Researcher: The target is a sialidase domain-containing protein from Rhodopirellula.

Target sequence: MTYPDNRLQILCRSQEKRIVESWSKDGGKTWSTLTATDLPNPNSGTDAVTLQDGRQVLIYNHSEGMVRRKDAPDLKPRRILNLAISSDGKTWKPVLTLENETGPHPKDADRRRHFGEYSYPAIIQTSDGMLNMVYTYNREGVKHAIVDPSKL

Starting minibinder sequence: MSLRERMRRAAEEVKRIVESEFGNVRAKVFLDPDIGLVVLRIIYPEDFDLFKIIFRFASEGTKVVPIGPPRRRRGSREYEVDAIVFNNRVFQ

In silico complex, binder last:
């Protein structure tokens, strides 16, 4: 993500249950030590974009990992796919849930392994001002979502 | 034209630009059947700053999104990283 005054931010997946970040103040020549953000992460990819209006939007799995349940299907690590917004890259507010899979798992073992996974998200603001996103689902397909950022 | 084909075209365009502008950098475009996405694999020497590629397009309508960590190529001083590519044309 890009910010005013040659500041850049990267957001990365981690095994520490949090999205981690680094900043550059010199246009990408040097980068700060990776530090944890407040955003959960189940060690899954994320993506972000700076909007034309200056806000930042992040697409990510809003989860720390799998949740075992006794009388219901387990909740998969990548079951939730969210958008969050920020004005400064430091305070993030979840604003939209794109996916939240809590249903019964498939009987087929191969489908069950990847069921309820929303992975490899990518996001861009197109020239018409809309947010366009792609992500895989269940490792068997690609979904395209369009969101009007003025309603976020 | 399908979303995957439009993504392939975007990835091929980035491959041409990167290979033209960075003499020691190569790239490959392929469909990864395990993730269902067209992947741009960037191959670069260990002394190359990958952020030059990642941010080369930051002010343009084309985005290069790494989908995994860089990996050292076996028996080589080169690294590789997988990315996906998209631009305005992918969504039109």
């Amino acid at each position: 993500m890009t910010y005013p005054d040659n500041r850049l931010q990267i957001l990365c997946r981690s095994q520490e249950k949090r999205i981690v970040e680094s900043w550059s103040k010199d246009g990408g020549k040097t980068w700060s030590t990776l530090t944890a953000t407040d955003l959960p992460n189940p060690n899954s990819g994320t993506d972000a974009v700076t909007l034309q209006d200056g806000r930042q939007v992040l697409i990510y799995n809003h989860s720390e990992g799998m949740v075992r349940r006794k009388d219901a299907p387990d909740l998969k690590p990548r079951r939730i796919l969210n958008l969050a917004i920020s004005s400064d890259g430091k305070t993030w507010k979840p604003v939209l849930t794109l996916e939240n899979e809590t249903g019964p798992h498939p009987k087929d073992a191969d489908r069950r392994r990847h069921f309820g996974e929303y992975s490899y998200p990518a996001i861009i603001q197109t020239s018409d001002g809309m947010l366009n996103m792609v992500y895989t689902y269940n490792r068997e397909g690609v979904k395209h979502a369009i969101v009007d950022p003025s309603k976020l | 034209m399908s979303l995957r084909e439009r993504m392939r075209r975007a990835a091929e365009e980035v491959k041409r630009i990167v290979e033209s502008e960075f003499g020691n950098v190569r790239a490959k475009v392929f469909l990864d059947p395990d993730i269902g996405l067209v992947v741009l694999r960037i191959i670069y020497p260990e002394d190359f700053d990958l952020f030059k590629i990642i941010f080369r397009f930051a002010s343009e309508g084309t985005k290069v999104v790494p989908i995994g960590p860089p990996r050292r190529r076996r028996g080589s001083r080169e690294y590789e990283v997988d990315a996906i590519v998209f631009n305005n044309r992918v969504f039109q």

Modeller: Nothing here is measured in a lab; every structure and outcome is a computed prediction.

Researcher: The first design changes the binder by Arg4Glu/Asp34Asn/Ala58Glu/Phe86Trp. Phe86, in strand 4, rests against target Ala122 and Ile124, loop residue Asp34 grazes target Arg139, and the two helical residues have no stable contact. Does this hurt or help predicted binding?

Modeller: Neither, so the starting sequence remains the template we build on. Trp86 lies against target Ala122 and Val134, while Glu58 brushes target Met1 and Thr2. This hydrophobic patch apparently accommodates a larger ring.

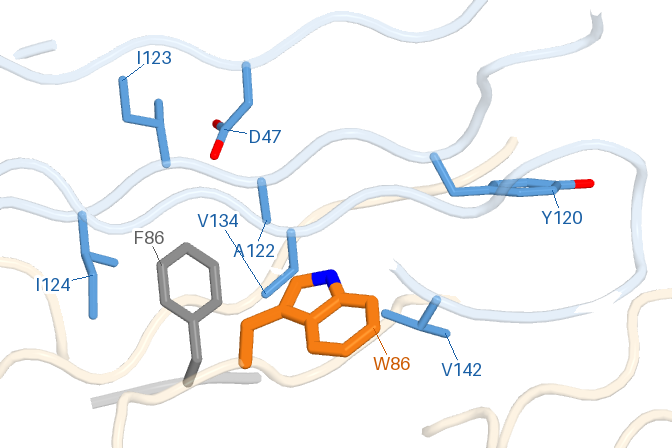
Phe86Trp near target Ala122, Ile124 and Val134, with the old side chain gray, the new one orange and target residues blue. Here and below, any dashes link polar atoms that lie close in one sampled model; some don't hold up in repeat predictions, and the text doesn't count them.

Researcher: Next is Leu37Ala/Lys63Arg/Phe86Tyr/Phe91Leu. Leu37, in strand 2, meets target Tyr120, Thr136 and Val142. Lys63, in strand 3, forms a salt bridge with target Asp47 and hydrogen bonds to the backbone of target Ala48 and Ile123. Loop residue Phe91 nestles among target Ile124, Thr126, Asn132, Val134 and His144. What is the consequence?

Modeller: Reduced predicted binding, with no reliable placement of the binder. Shrinking two hydrophobic side chains and reshaping the lysine could each contribute, but their effects can't be separated.

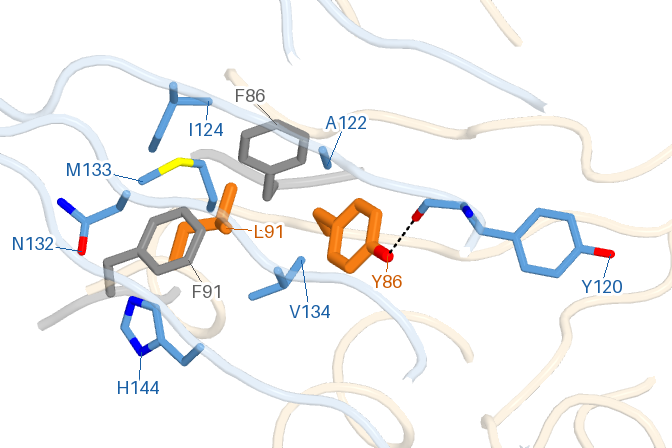
Phe91Leu and Phe86Tyr near target Ala122, Ile124, Val134 and His144.

Researcher: In Ala58Gln/Asn88Ser, Ala58 of helix 2 has no lasting partner, while loop residue Asn88 touches target Thr126 and hydrogen bonds to target Ser127's backbone. True or false: this costs some binding.

Modeller: False; predicted binding is retained, and the template stays. Gln58 skims target Thr2, and Ser88 only grazes target Ile124 and Thr126. The asparagine's hydrogen bond seems dispensable.

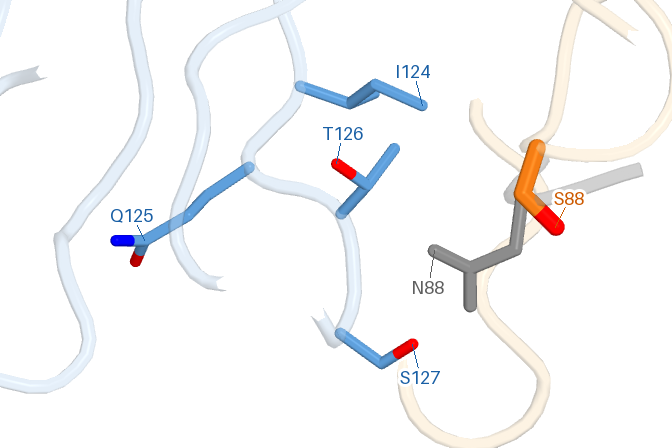
Asn88Ser beside target Ile124, Thr126 and Ser127.

Researcher: Phe55Tyr/Gly61Phe/Lys63Glu/Phe86Leu revisits the salt bridge and strand 4. Phe55, in helix 2, leans on target Leu8 and Trp31, and loop residue Gly61 just reaches target Ile124. Which direction does binding move?

Modeller: Downward, in the prediction, and the binder's position becomes uncertain. Glu63 would put a negative charge beside target Asp47, a plausible cause, though three other replacements accompany it.

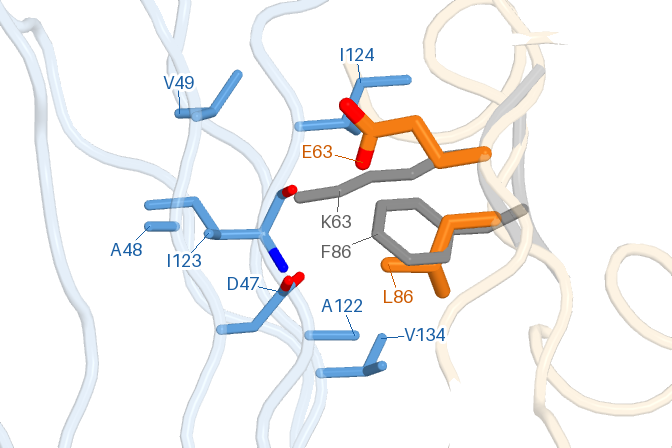
Lys63Glu and Phe86Leu, laid onto the template's pose, near target Asp47, Ala122 and Ile124.

Researcher: Leu37Val/Ala58Trp shortens the leucine lying against target Tyr120, Thr136 and Val142, and enlarges the unengaged alanine. Claim: it binds better than the template. Agree or disagree?

Modeller: Disagree; it is predicted to bind worse, and no dependable complex emerges. Valine may fall short of the surface that leucine covers, or tryptophan may crowd the interface's edge.

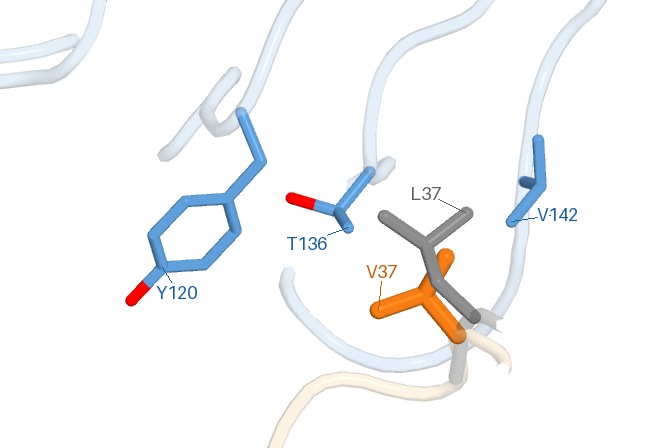
Leu37Val near target Tyr120, Thr136 and Val142.

Researcher: Now Phe51Ser/Ile67Leu/Phe86Tyr/Phe91Pro. Phe51, in helix 2, contacts target Ile10 and Trp31, loop residue Ile67 meets target Tyr120, and the other two phenylalanines share target Ile124. Could this cost the binder some grip?

Modeller: Yes, the modelled grip loosens, leaving no trustworthy contacts to inspect. Losing two aromatic rings probably removes hydrophobic packing, and proline may also bend its loop.

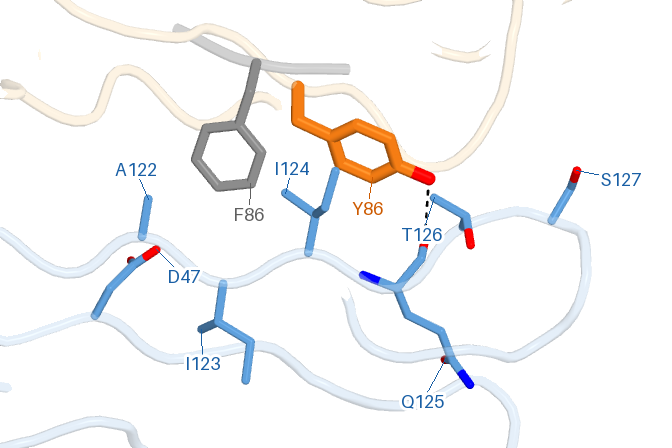
Phe86Tyr near target Ala122, Ile123 and Ile124.

Researcher: Ile35Trp/Lys63Val changes a loop isoleucine resting on target Tyr120 and the lysine paired with target Asp47. Does it hurt or help?

Modeller: It hurts predicted binding, and the docking is again uncertain. Valine can supply neither the salt bridge nor the lysine's hydrogen bonds, which may explain it, although the bulky tryptophan could also fit poorly.

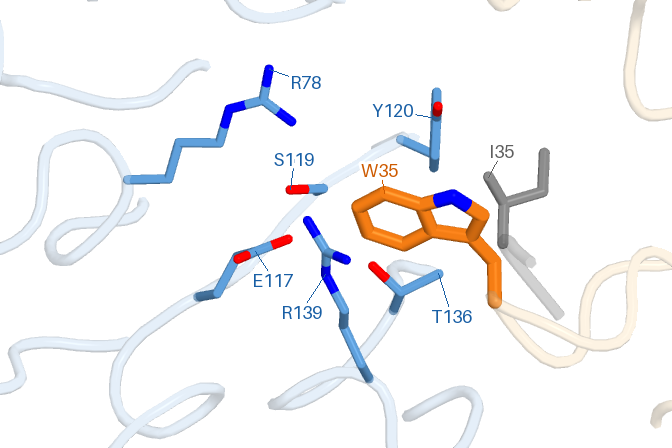
Ile35Trp near target Tyr120, Thr136 and Arg139.

Researcher: Phe55Leu/Asn88Glu alters the ring against target Leu8 and Trp31 and the asparagine beside target Thr126 and Ser127. How would you summarise its effect?

Modeller: Enhanced predicted binding, so this becomes the template. Leu55 only brushes target Leu8 and Gly27. Glu88 lies along target Thr126 and Ser127, keeping the backbone hydrogen bond and adding one to that serine's side chain. A carboxylate is a good acceptor for a hydroxyl, so this may be the gain, though neither replacement is tested alone.

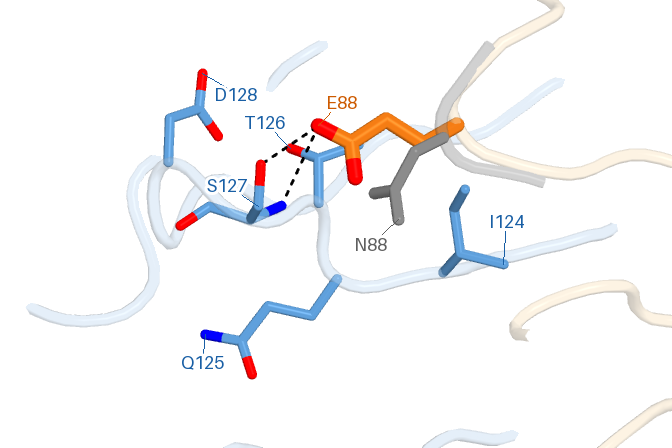
Asn88Glu beside target Thr126, Ser127 and Asp128.

Researcher: On that template comes Gly36Ser/Val65His. Gly36, in strand 2, skims target Arg139, Gly141 and Val142, and Val65, in strand 3, sits against target Asp47. Would you agree that this is a better binder?

Modeller: Agreed, it is predicted to bind better, and both replacements carry forward. Ser36 hydrogen bonds to the backbone of target Arg139. His65 does the same with target Thr46 while staying against target Asp47. Both plausibly satisfy exposed backbone groups, which glycine and valine have no polar side chain to do.

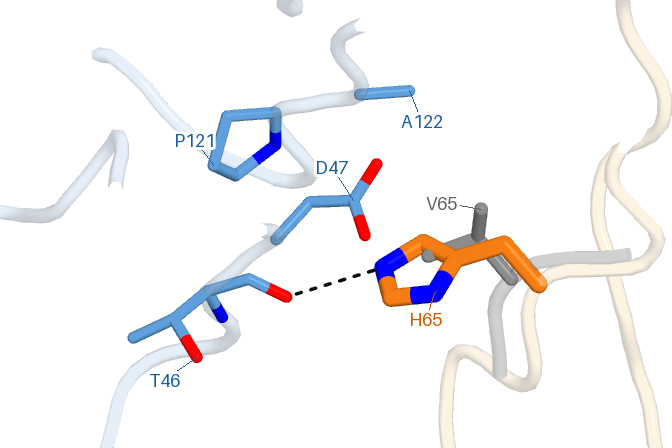
Val65His near target Thr46, Asp47, Pro121 and Ala122.

Researcher: Met7Gly/Leu55Phe removes a helix 1 side chain that grazes target Val134 and restores the ring where Leu55 now just reaches target Gly27. True or false: some binding is lost.

Modeller: False; computed binding holds level, and the template keeps Met7 and Leu55. Phe55 settles against target Leu8 and Gly28, while Gly7 has no stable contact. This hints that Glu88 drove the earlier gain, unless Gly7 masks a difference.

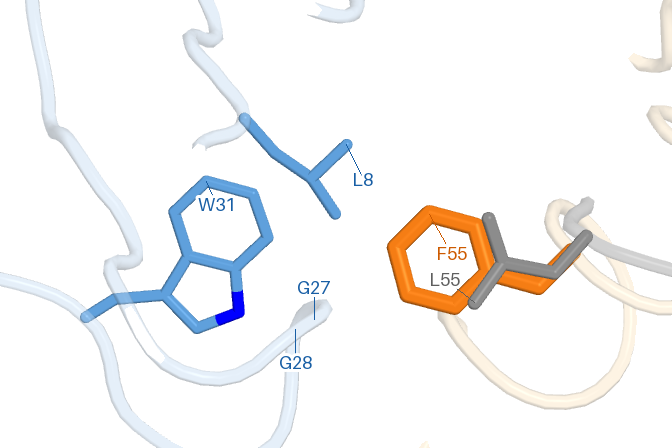
Leu55Phe near target Leu8, Gly27, Gly28 and Trp31.

Researcher: Consider Ser20Arg/Asp34Arg/Phe51Leu/Phe86Val. Ser20, in helix 1, has no lasting contact, and Asp34 brushes target Arg139. Phe51 meets target Ile10 and Trp31, and Phe86 covers target Ala122, Ile123 and Ile124. Which way does binding move?

Modeller: Upward, by a large predicted margin, making this the template. Arg20 stays unengaged, Arg34 still only brushes target Arg139, Leu51 rests on target Gly28, and Val86 on target Ala122. Elsewhere, binder His65 gains a hydrogen bond to target Pro121's backbone, binder Ile84 meets target Ala122, and binder Phe91 reaches target Met133. Smaller hydrophobic side chains may let the binder seat more closely, but no single replacement can take the credit.

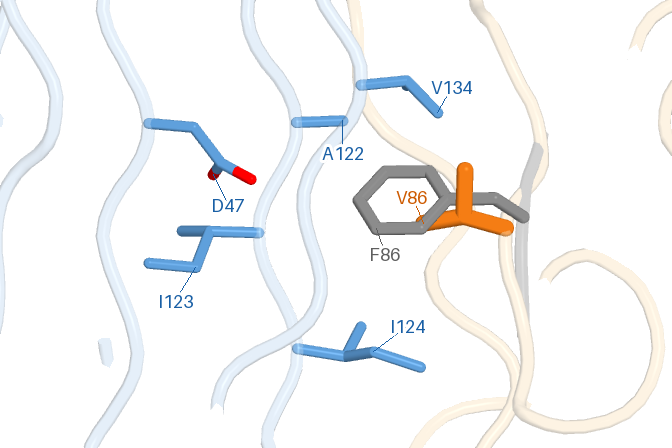
Phe86Val near target Ala122, Ile123 and Ile124.

Researcher: Then Arg34Glu/His65Leu/Glu88Tyr/Phe91His. Arg34 skims target Arg139, His65 hydrogen bonds to target Thr46, Asp47 and Pro121, and Glu88 to target Ser127. Phe91 sits among target Ile124, Asn132, Met133, Val134 and His144. Claim: this beats the template. Do you agree?

Modeller: No, it is predicted to bind far worse, without a credible bound arrangement. Leucine cannot make histidine's hydrogen bonds, tyrosine lacks the carboxylate, and His91 is more polar than phenylalanine. Any of these could contribute.

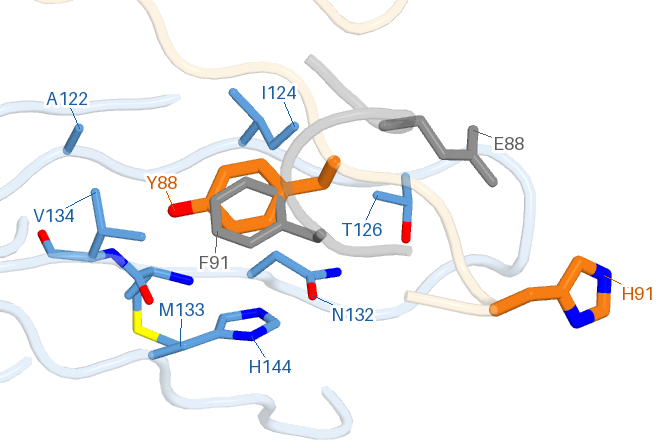
Glu88Tyr and Phe91His near target Ile124, Thr126, Val134 and His144.

Researcher: Gly23Pro/Asn24Gly changes two loop residues with no steady hold on the target. Could it loosen the grip?

Modeller: No, the predicted grip stays as before, as does the template. Neither new residue engages the target, so this loop's flexibility probably matters little to the interface.

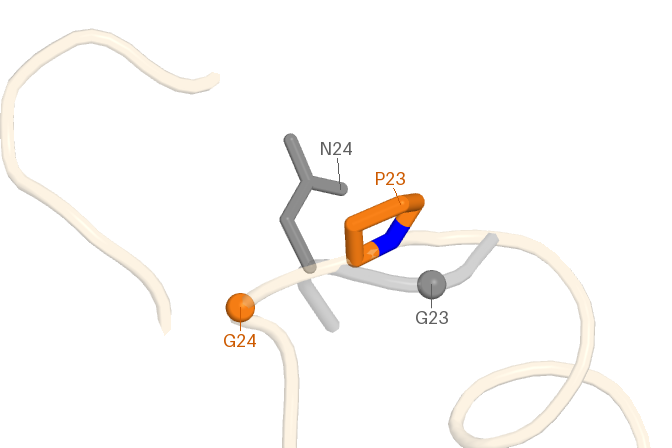
Gly23Pro and Asn24Gly, with no target residue close enough to draw.

Researcher: Met1Leu/Asp49Ser alters the binder's first residue and a loop aspartate, both without stable target contacts. Does that help or hurt?

Modeller: Neither, by prediction, so the template is unchanged. Leu1 and Ser49 find no partners either, which likely explains it.

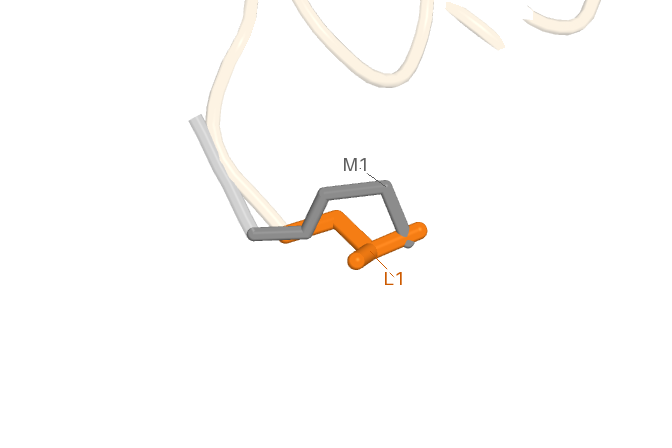
Met1Leu, with no target residue near enough to show.

Researcher: Arg9Glu/Asn24Gly reverses a charge in helix 1 and repeats a loop replacement. Neither original residue engages the target. What is the consequence?

Modeller: Essentially unaltered predicted binding, and neither is kept. Both positions remain out of steady contact, so the charge is presumably too remote to matter.

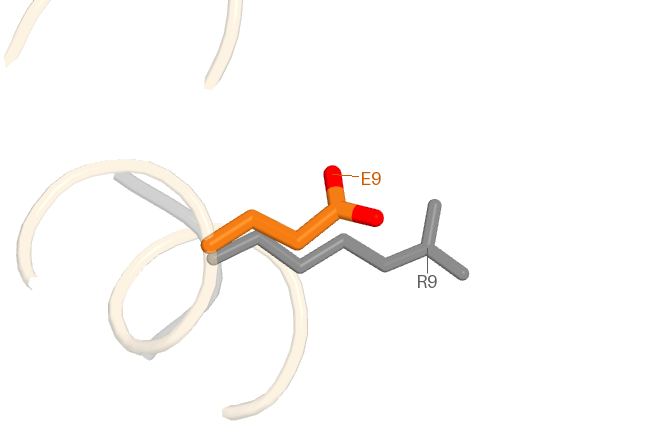
Arg9Glu, with no target residue within drawing range.

Researcher: Take Leu37Ala/Val86Pro/Glu88Asp/Phe91Tyr. Leu37 rests on target Tyr120 and Thr136, Val86 on target Ala122, Glu88 bonds to target Ser127, and Phe91 occupies the patch around target Val134. Where does binding go?

Modeller: Sharply downward in the prediction, with no reliable placement, so the template stands. Alanine may lose packing, proline may disrupt strand 4, aspartate has less reach, and tyrosine could bury a hydroxyl. Their shares remain unknown.

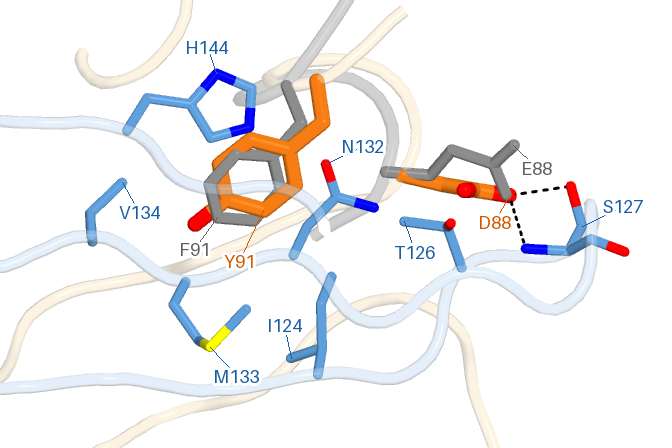
Phe91Tyr and Glu88Asp near target Ile124, Ser127, Val134 and His144.

Researcher: Which design is best overall?

Modeller: The one carrying Ser20Arg/Asp34Arg/Gly36Ser/Phe51Leu/Phe55Leu/Val65His/Phe86Val/Asn88Glu. It is predicted to bind far better than the start, with a confidently modelled interface.

Its sequence: MSLRERMRRAAEEVKRIVEREFGNVRAKVFLDPRISLVVLRIIYPEDFDLLKIILRFASEGTKVHPIGPPRRRRGSREYEVDAIVVNERVFQ

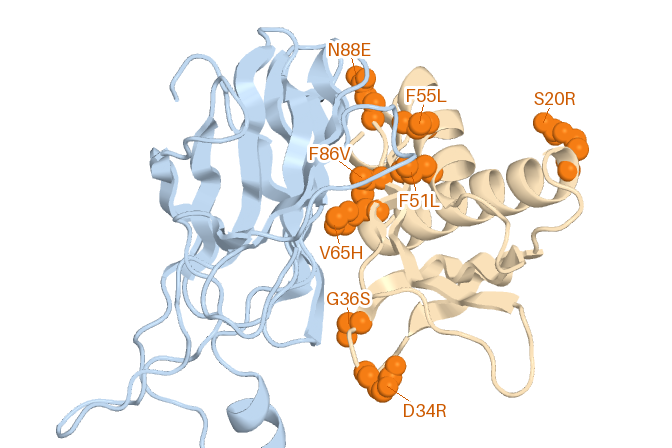
The whole final complex, with the target pale blue, the binder pale orange and side chains that differ from the start as orange spheres.

Researcher: What does this target want from a binder?

Modeller: The predictions favor hydrophobic packing across its strands and adjoining loops. Binder Ile35, Leu37 and Ile67 gather around target Tyr120, binder Ile84 and Val86 cover target Ala122, and binder Leu3 meets target Val134 and Val142. Binder Phe91 fills the patch spanning target Ile124, Val134 and His144. Aromatic bulk seems unnecessary at binder positions 51 and 55, where leucine serves, and at 86, where valine does.

They also favor well-placed polar side chains, including partners for the target's backbone: binder Lys63 and His65 around target Asp47, binder Ser36 at target Arg139, and binder Glu88 at target Ser127.

They argue against shortening binder Leu37 or replacing binder Lys63 or Phe91. Every design doing so has weaker predicted binding, although each also carries other replacements. Changes confined to positions away from the interface offer no predicted gain.